A nanobody against an RNase III domain-containing protein from Thorarchaeota

The starting design was a nanobody that set all three of its binding loops against an RNase III domain-containing protein from Candidatus Thorarchaeota, covering a patch of helices and neighbouring loops. The structures and binding changes described here were all computed predictions, not measurements.

The target, which may be one domain of the full protein: MRTRTGTELHWEHVGIEDKLGLLLAGVNSSAADIPRQNTRLLARLERWRQQLETIISALAQIRNVLVPRLSSIVGLHFEETELLSIAMFQPSTRNLFLELETHFANERSFPDSDLFVNLKSLSDMAKVLALVGDAAISMAVLHHLWRPKVADAGLLTQSRAELVSNEHLAWLCDLWGLYDYRIHFDPPSPTKSEISHTKGTLLEAVYGIVYIEQGLDEVRRLISHLERHNDPTHDF

The starting nanobody: QLQLVESGGGLVQAGGSMRLSCAASGSIKDHAFGWHRQAPGKQRELVAAIMLSTTKYDDSVKGRFTISRDNTKNTVYLQMNSLKVEDTAVYYCARFHWFLGRYAYWGQGTQVTVSS

Folding the sequences together gives this model.
Amino acid sequence: MRTRTGTELHWEHVGIEDKLGLLLAGVNSSAADIPRQNTRLLARLERWRQQLETIISALAQIRNVLVPRLSSIVGLHFEETELLSIAMFQPSTRNLFLELETHFANERSFPDSDLFVNLKSLSDMAKVLALVGDAAISMAVLHHLWRPKVADAGLLTQSRAELVSNEHLAWLCDLWGLYDYRIHFDPPSPTKSEISHTKGTLLEAVYGIVYIEQGLDEVRRLISHLERHNDPTHDF
Amino acid sequence: QLQLVESGGGLVQAGGSMRLSCAASGSIKDHAFGWHRQAPGKQRELVAAIMLSTTKYDDSVKGRFTISRDNTKNTVYLQMNSLKVEDTAVYYCARFHWFLGRYAYWGQGTQVTVSS
């Protein structure tokens, strides 16, 4: 049962790990029935098995390593650790689930009728978390920068832009160690621009989770992390 | 060759309970299983399915029947409570074949007769 107040932005529990377990069992069951000479299909099933196991392992790392790290750094108790897992799903995971949906075309045989609908939507849910975070950061920064006796739209605009620049968000993403927890099958060699954008999106998604679970006041408290010029490694 | 052998059927009075067992000749771990039934003059219908620990039930048996599994015994069970005369049928255990997209490995069936 959630104890948060202040927001109506709520998703029901997806059950990502349980749904991936059903898919993995389905892949294993399918492989057991394929004639040995159908080497192309068996190779596809093995690739899917490895990809599913990669995702399952990544979810365990998020739960066991990233969540405690962010709780220590951010001072938060995540009420729903699944949201952080969702935030890490990159668009390149969607193709895996589309391929599996095609292979299991008669998906009514899975006991979970929402399995493919939910899994296919994970990377879009991650984008929605980032959208929520972008809006919450924007409002919280304006509250932080507000001067009751002075109106200077140019200065306010510039100060806000510096705090929420892609470079600054990417820096904080690195400080919090989010980038390596991406759940993805991206090709190698992304551009610097792609890396920076992804890092900003990951950070925004974390602030989105804070907003959903704790509300704007907690986002405002955490704006201090955007303002800090001291990096834990800065003393070197 | 996978073999499925059902047992536990028989005669029972309405309101009674019965447990069916389906012994498999090999591992059941990753496979999906379903209990089906066929009443006289009717088509075979799926009544309960299980995959790992996840289950699904036909509306006519929801709340009364429970499908379960024991991987160490390679056995799938159907616990049937609050039995009705309409539950009278031959009950079949079957394993799902994902490539064919249907249940394709069938047991011989066990008769369940519910008397009023």

Residues are numbered sequentially along each chain, not by an antibody scheme. In the binder's CDR1, D30 and H31 formed hydrogen bonds to target N28 and S29, respectively. In CDR2, M51, L52, T54 and K56 covered a largely nonpolar surface made of target G21, L22, A25, F110 and P111. CDR3 gathered R95, H97 and Y105 around target D33, while its W98 lay against target S29, S30, F104, S109 and F110.

Round 1 made the change D30->Y in CDR1, which was predicted to diminish binding greatly. The aspartate had rested against target A25 and N28 and hydrogen-bonded to the latter. The tyrosine variant could not be placed reliably on the target, so its contacts were unknown. Added bulk or the loss of the carboxylate could have been responsible.

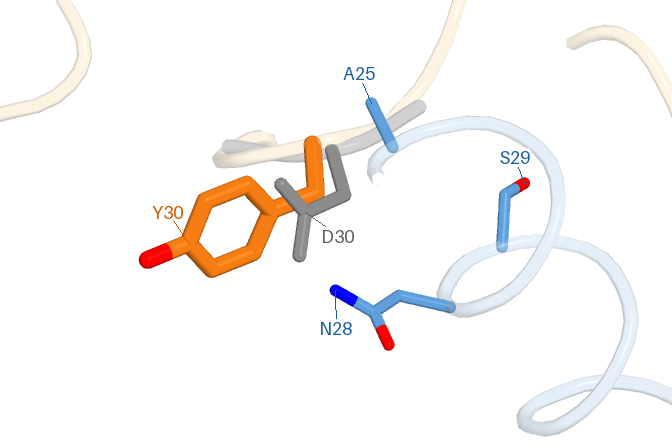
D30->Y is laid onto the earlier design's pose, with the old side chain gray, the new one orange and target A25, N28 and S29 blue. Dashes in these pictures mark polar contacts in a single prediction; the text follows the consensus of the predictions, so the two can differ.

Round 2 tried D30->S, and this variant was also predicted to bind far more weakly than the start. Again no dependable arrangement emerged. Serine is small and polar, so bulk alone could not explain both results, and the loss of aspartate's interaction with target N28 seemed a likelier common cause.

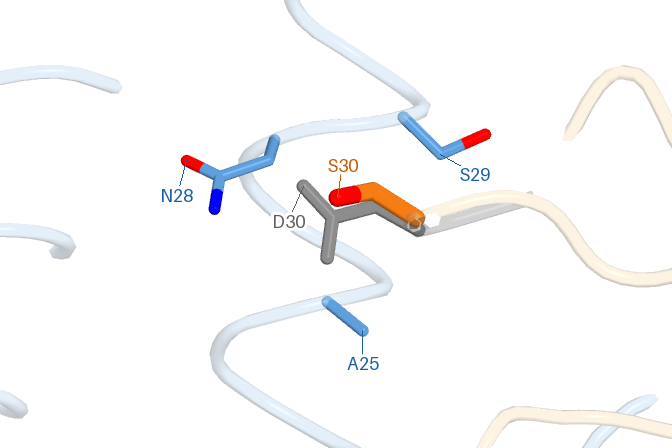
D30->S is laid onto the earlier design's pose beside target A25, N28 and S29.

In round 3, T54->V in CDR2 was predicted to boost binding. Both side chains touched target L22 and P111. Valine has nearly the shape of threonine but carries a methyl in place of the hydroxyl, which probably suited these nonpolar neighbours better. The variant became the running best.

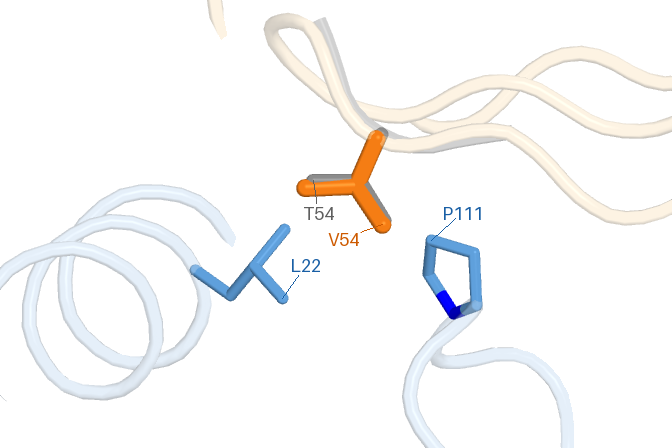
T54->V is shown with target L22 and P111.

Round 4 introduced H97->N in CDR3, and the nanobody was predicted to bind more tightly. Asparagine lay against target D33, as histidine had, but D33 now also gained a hydrogen bond from the backbone of binder W98 and a contact with binder F99. The smaller residue may have let the loop settle closer around the aspartate. N97 was carried forward with V54.

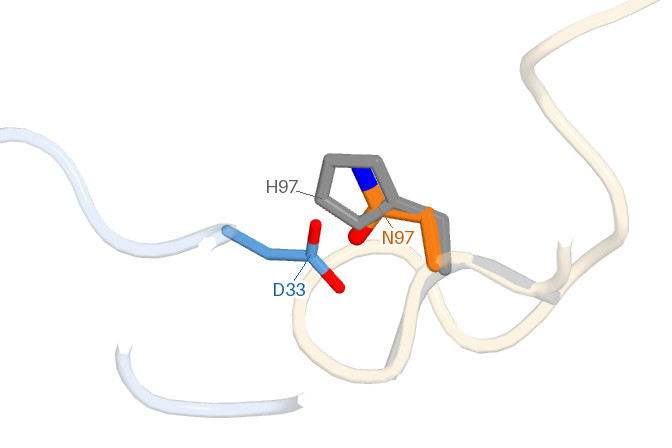
H97->N is shown beside target D33.

Round 5 tested D30->N, which was predicted to diminish binding and was dropped. Asparagine preserved the contacts with target A25 and N28 but lost the hydrogen bond to N28. Since even this close mimic fell short, the carboxylate itself appeared to matter, perhaps as a stronger hydrogen-bond acceptor.

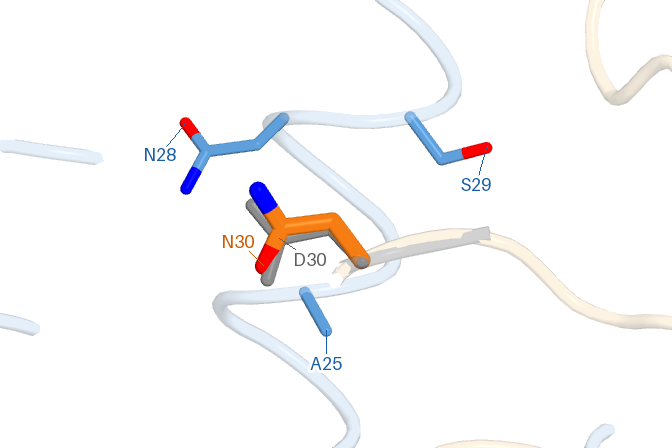
D30->N is shown with target A25, N28 and S29.

With F99->M in CDR3, round 6 left predicted binding about the same. Phenylalanine had reached target D33, I34, P35 and L41, whereas methionine met only I34. Elsewhere, binder Y105 gained packing against target D33, and binder W98 lost its contact with target S109. The ring's wider reach seemed dispensable, but the running best kept F99.

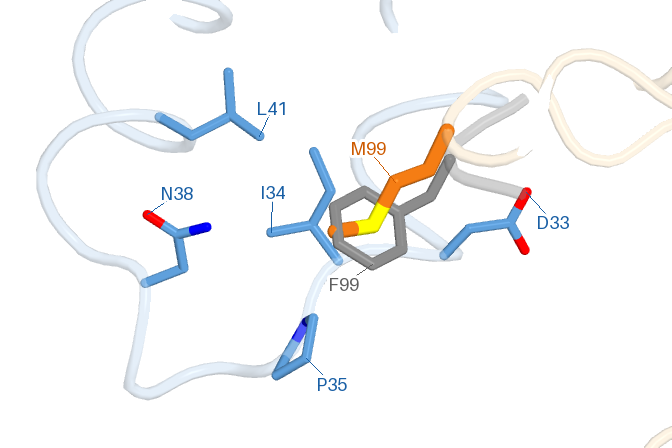
F99->M is shown with target D33, I34, P35, N38 and L41.

Round 7 combined D30->P + N97->F, giving a variant predicted to bind far more weakly. Proline touched target N28 and S29 without the aspartate's hydrogen bond, while phenylalanine stayed against target D33. Binder W98 lost both its hydrogen bond and its packing with target S29. Binder K56 moved from target P111 to S109 and F110, and binder A49 also met F110. The interface appeared to have shifted, although the two changes' contributions could not be separated. Neither was kept.

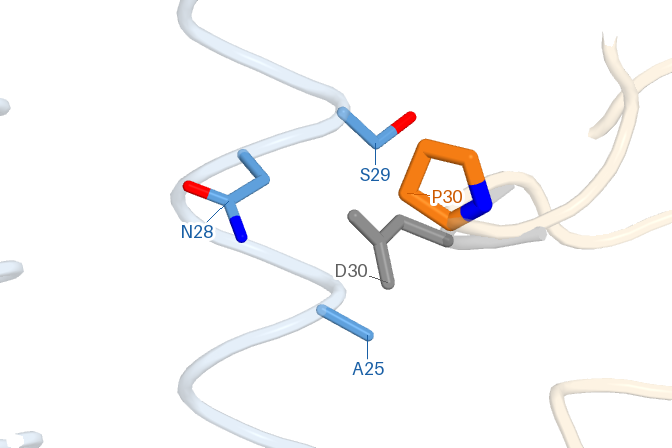
D30->P is shown with target A25, N28 and S29.

In round 8, Y105->N in CDR3 was predicted to leave binding essentially unchanged. Tyrosine had hydrogen-bonded to target D33, and asparagine made no lasting contact. That bond apparently added little, perhaps because D33 had other partners. The tyrosine stayed.

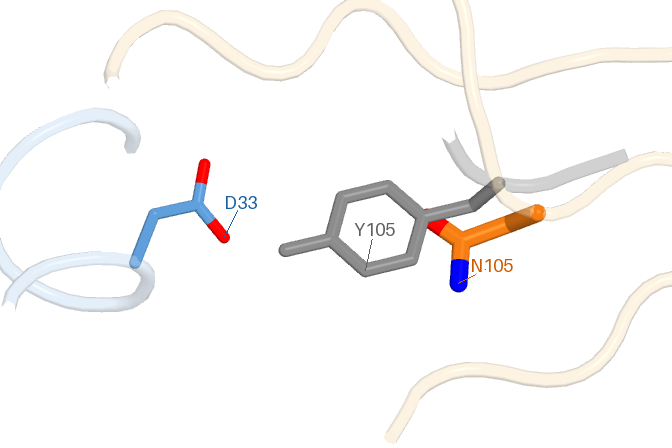
Y105->N is shown near target D33.

Round 9 brought T55->S in CDR2, with no appreciable effect on predicted binding. Both residues only grazed target P111, so removing a methyl group probably altered little at the interface. The change was not retained.

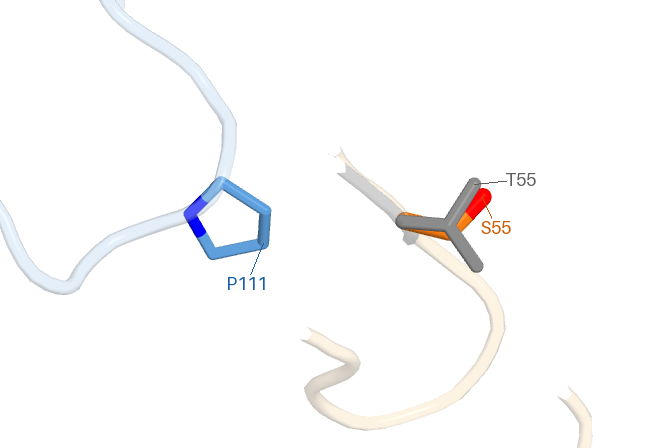
T55->S is shown near target P111.

Round 10 paired A32->K + G101->R, in CDR1 and CDR3, and the pair was predicted to boost binding. Neither original residue had held a steady contact. Lysine now lay against target S109 and hydrogen-bonded to its backbone, while arginine bonded to the backbone of target H103 and rested on target A105. Binder F99 lost its contact with target L41. Long side chains tipped with hydrogen-bond donors plausibly bridged gaps that alanine and glycine could not, though neither change could be credited alone. Both joined the running best.

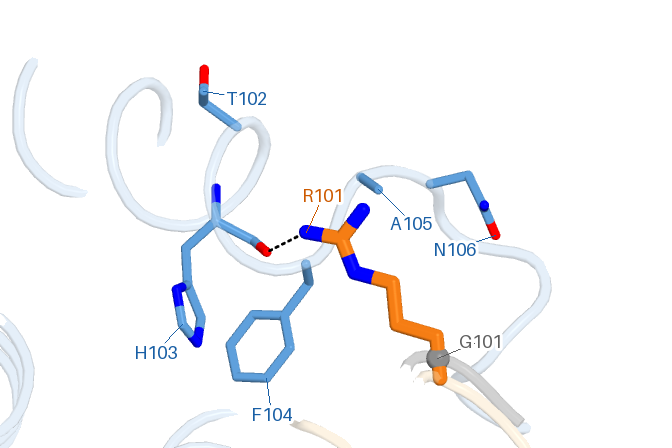
G101->R is shown with target T102, H103, F104, A105 and N106.

In round 11, the variant carrying R95->H + R101->H in CDR3 was predicted to bind more weakly. Position 95 lost its salt bridge to target D33, and position 101 lost its hold on target H103 and A105. Binder H31 also stopped packing against target S29. Histidine is shorter than arginine and mostly uncharged, which may explain why neither replacement engaged the target steadily. The cost of each was unresolved, and both arginines remained.

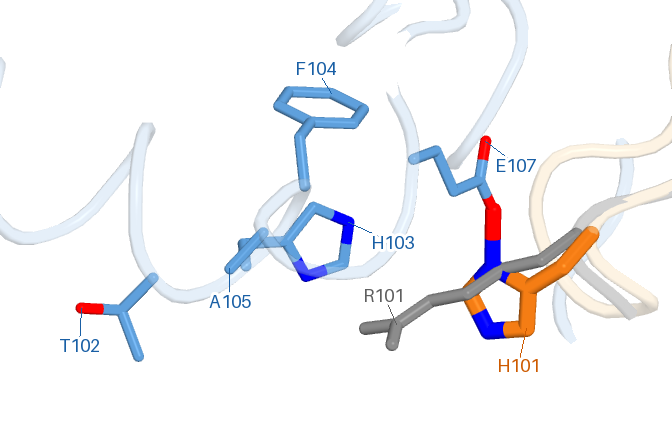
R101->H is shown with target T102, H103, F104, A105 and E107.

Round 12 made the change L52->I in CDR2, and predicted binding held level. Isoleucine kept the contacts with target L22 and A25 but gave up the one with G21. Either aliphatic shape seemed adequate for this nonpolar surface, and leucine was left in place.

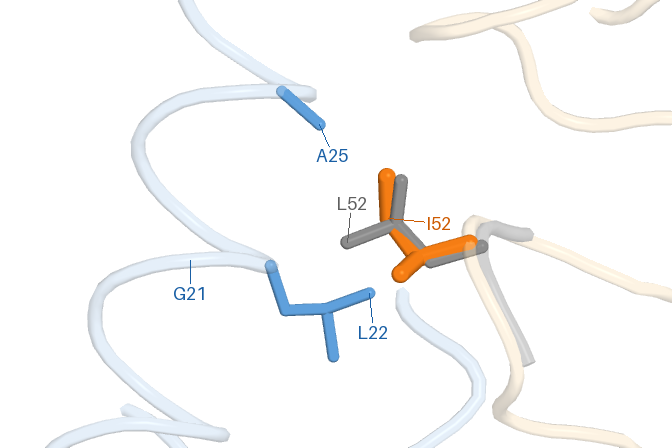
L52->I is shown with target G21, L22 and A25.

Round 13 joined M51->F + F99->V, in CDR2 and CDR3, and the result was predicted to bind about as tightly as the running best. Phenylalanine covered target L22, A25, F110 and P111, just as methionine had. Valine kept target D33 and I34 but no longer reached P35. Binder L52 and V54 lost contact with target G21 and L22, respectively, while binder Y105 gained packing against target D33. Both sites may have tolerated other hydrophobic shapes, or opposing effects may have cancelled. The pair was set aside.

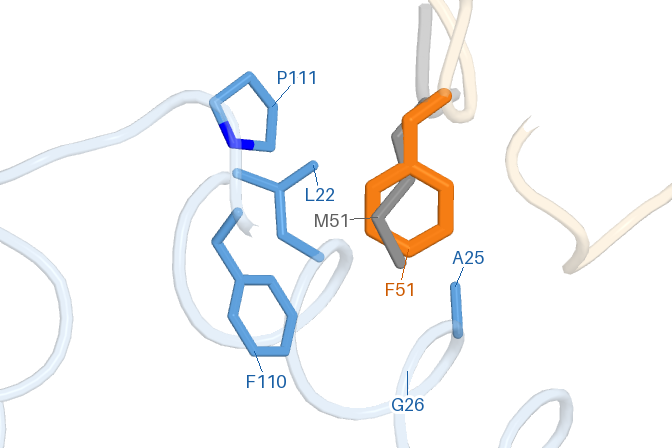
M51->F is shown with target L22, A25, G26, F110 and P111.

In round 14, K56->L in CDR2 made little difference to predicted binding. Leucine leaned on target P111 as lysine had, suggesting that this contact relied on the hydrocarbon part of the side chain more than on its charge. K56 was retained.

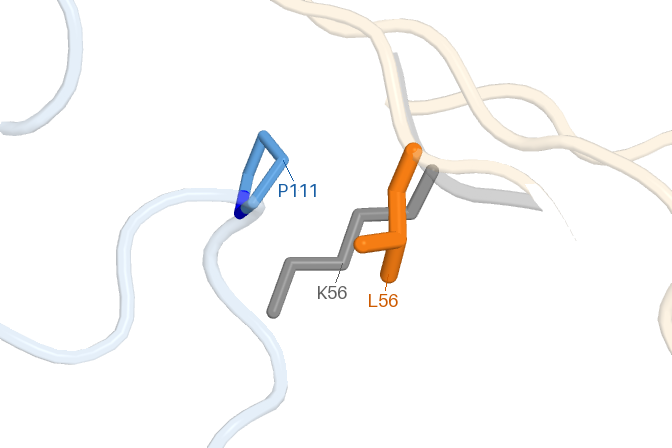
K56->L is shown beside target P111.

Round 15 tested H31->T + R101->N, in CDR1 and CDR3, which together were predicted to diminish binding. Threonine only brushed target S29, where histidine had packed and hydrogen-bonded. Asparagine found a hydrogen bond to target S109 but gave up arginine's contacts with target H103 and A105. Binder Y105 also lost its bond to target D33. Shorter reach at either changed position could have explained the decline, and neither change was adopted.

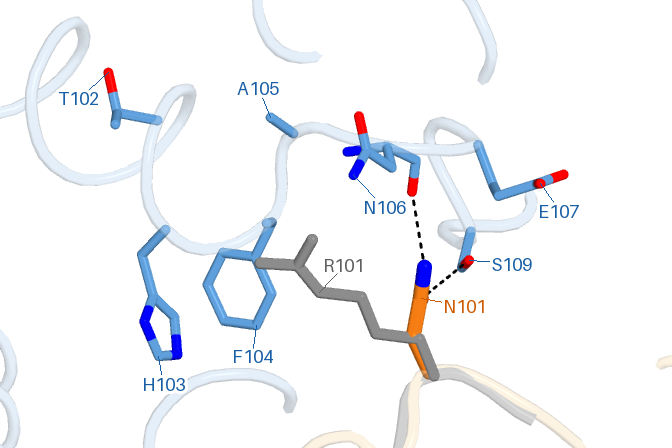
R101->N is shown with target residues including H103, A105 and S109.

The best design overall was the one from round 10, carrying A32->K + T54->V + H97->N + G101->R. It was predicted to bind far more tightly than the starting nanobody, and its interface was modelled with confidence.

Its sequence: QLQLVESGGGLVQAGGSMRLSCAASGSIKDHKFGWHRQAPGKQRELVAAIMLSVTKYDDSVKGRFTISRDNTKNTVYLQMNSLKVEDTAVYYCARFNWFLRRYAYWGQGTQVTVSS

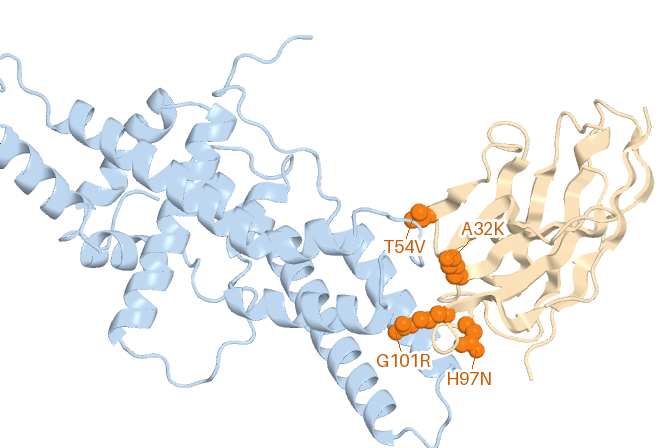
The whole final complex is shown with the target pale blue, the binder pale orange and the side chains that differ from the start as orange spheres.

Against this target, the predictions favored precise polar contacts beside a more forgiving nonpolar patch. Binder position 30 called for aspartate facing target N28, as tyrosine, serine and even asparagine all diminished predicted binding. Over target L22, A25, F110 and P111, hydrophobic residues suited binder positions 51, 52 and 54, with valine preferred to threonine at 54. Around target D33, the favored arrangement had a salt bridge from binder R95 and a compact asparagine at 97. Binder W98 spanned both stretches of the target site, although it was never varied.

The predictions also favored keeping binder H31 against target S29 and placing long hydrogen-bond donors at binder positions 32 and 101 to reach the backbone of target S109 and H103. The evidence for these, as for R95, came only from paired changes. Binder positions 55, 56, 99 and 105 tolerated the substitutions tried. The changes to avoid were replacing D30, whether alone or with a bulky ring added at 97, and shortening R101 together with R95 or H31.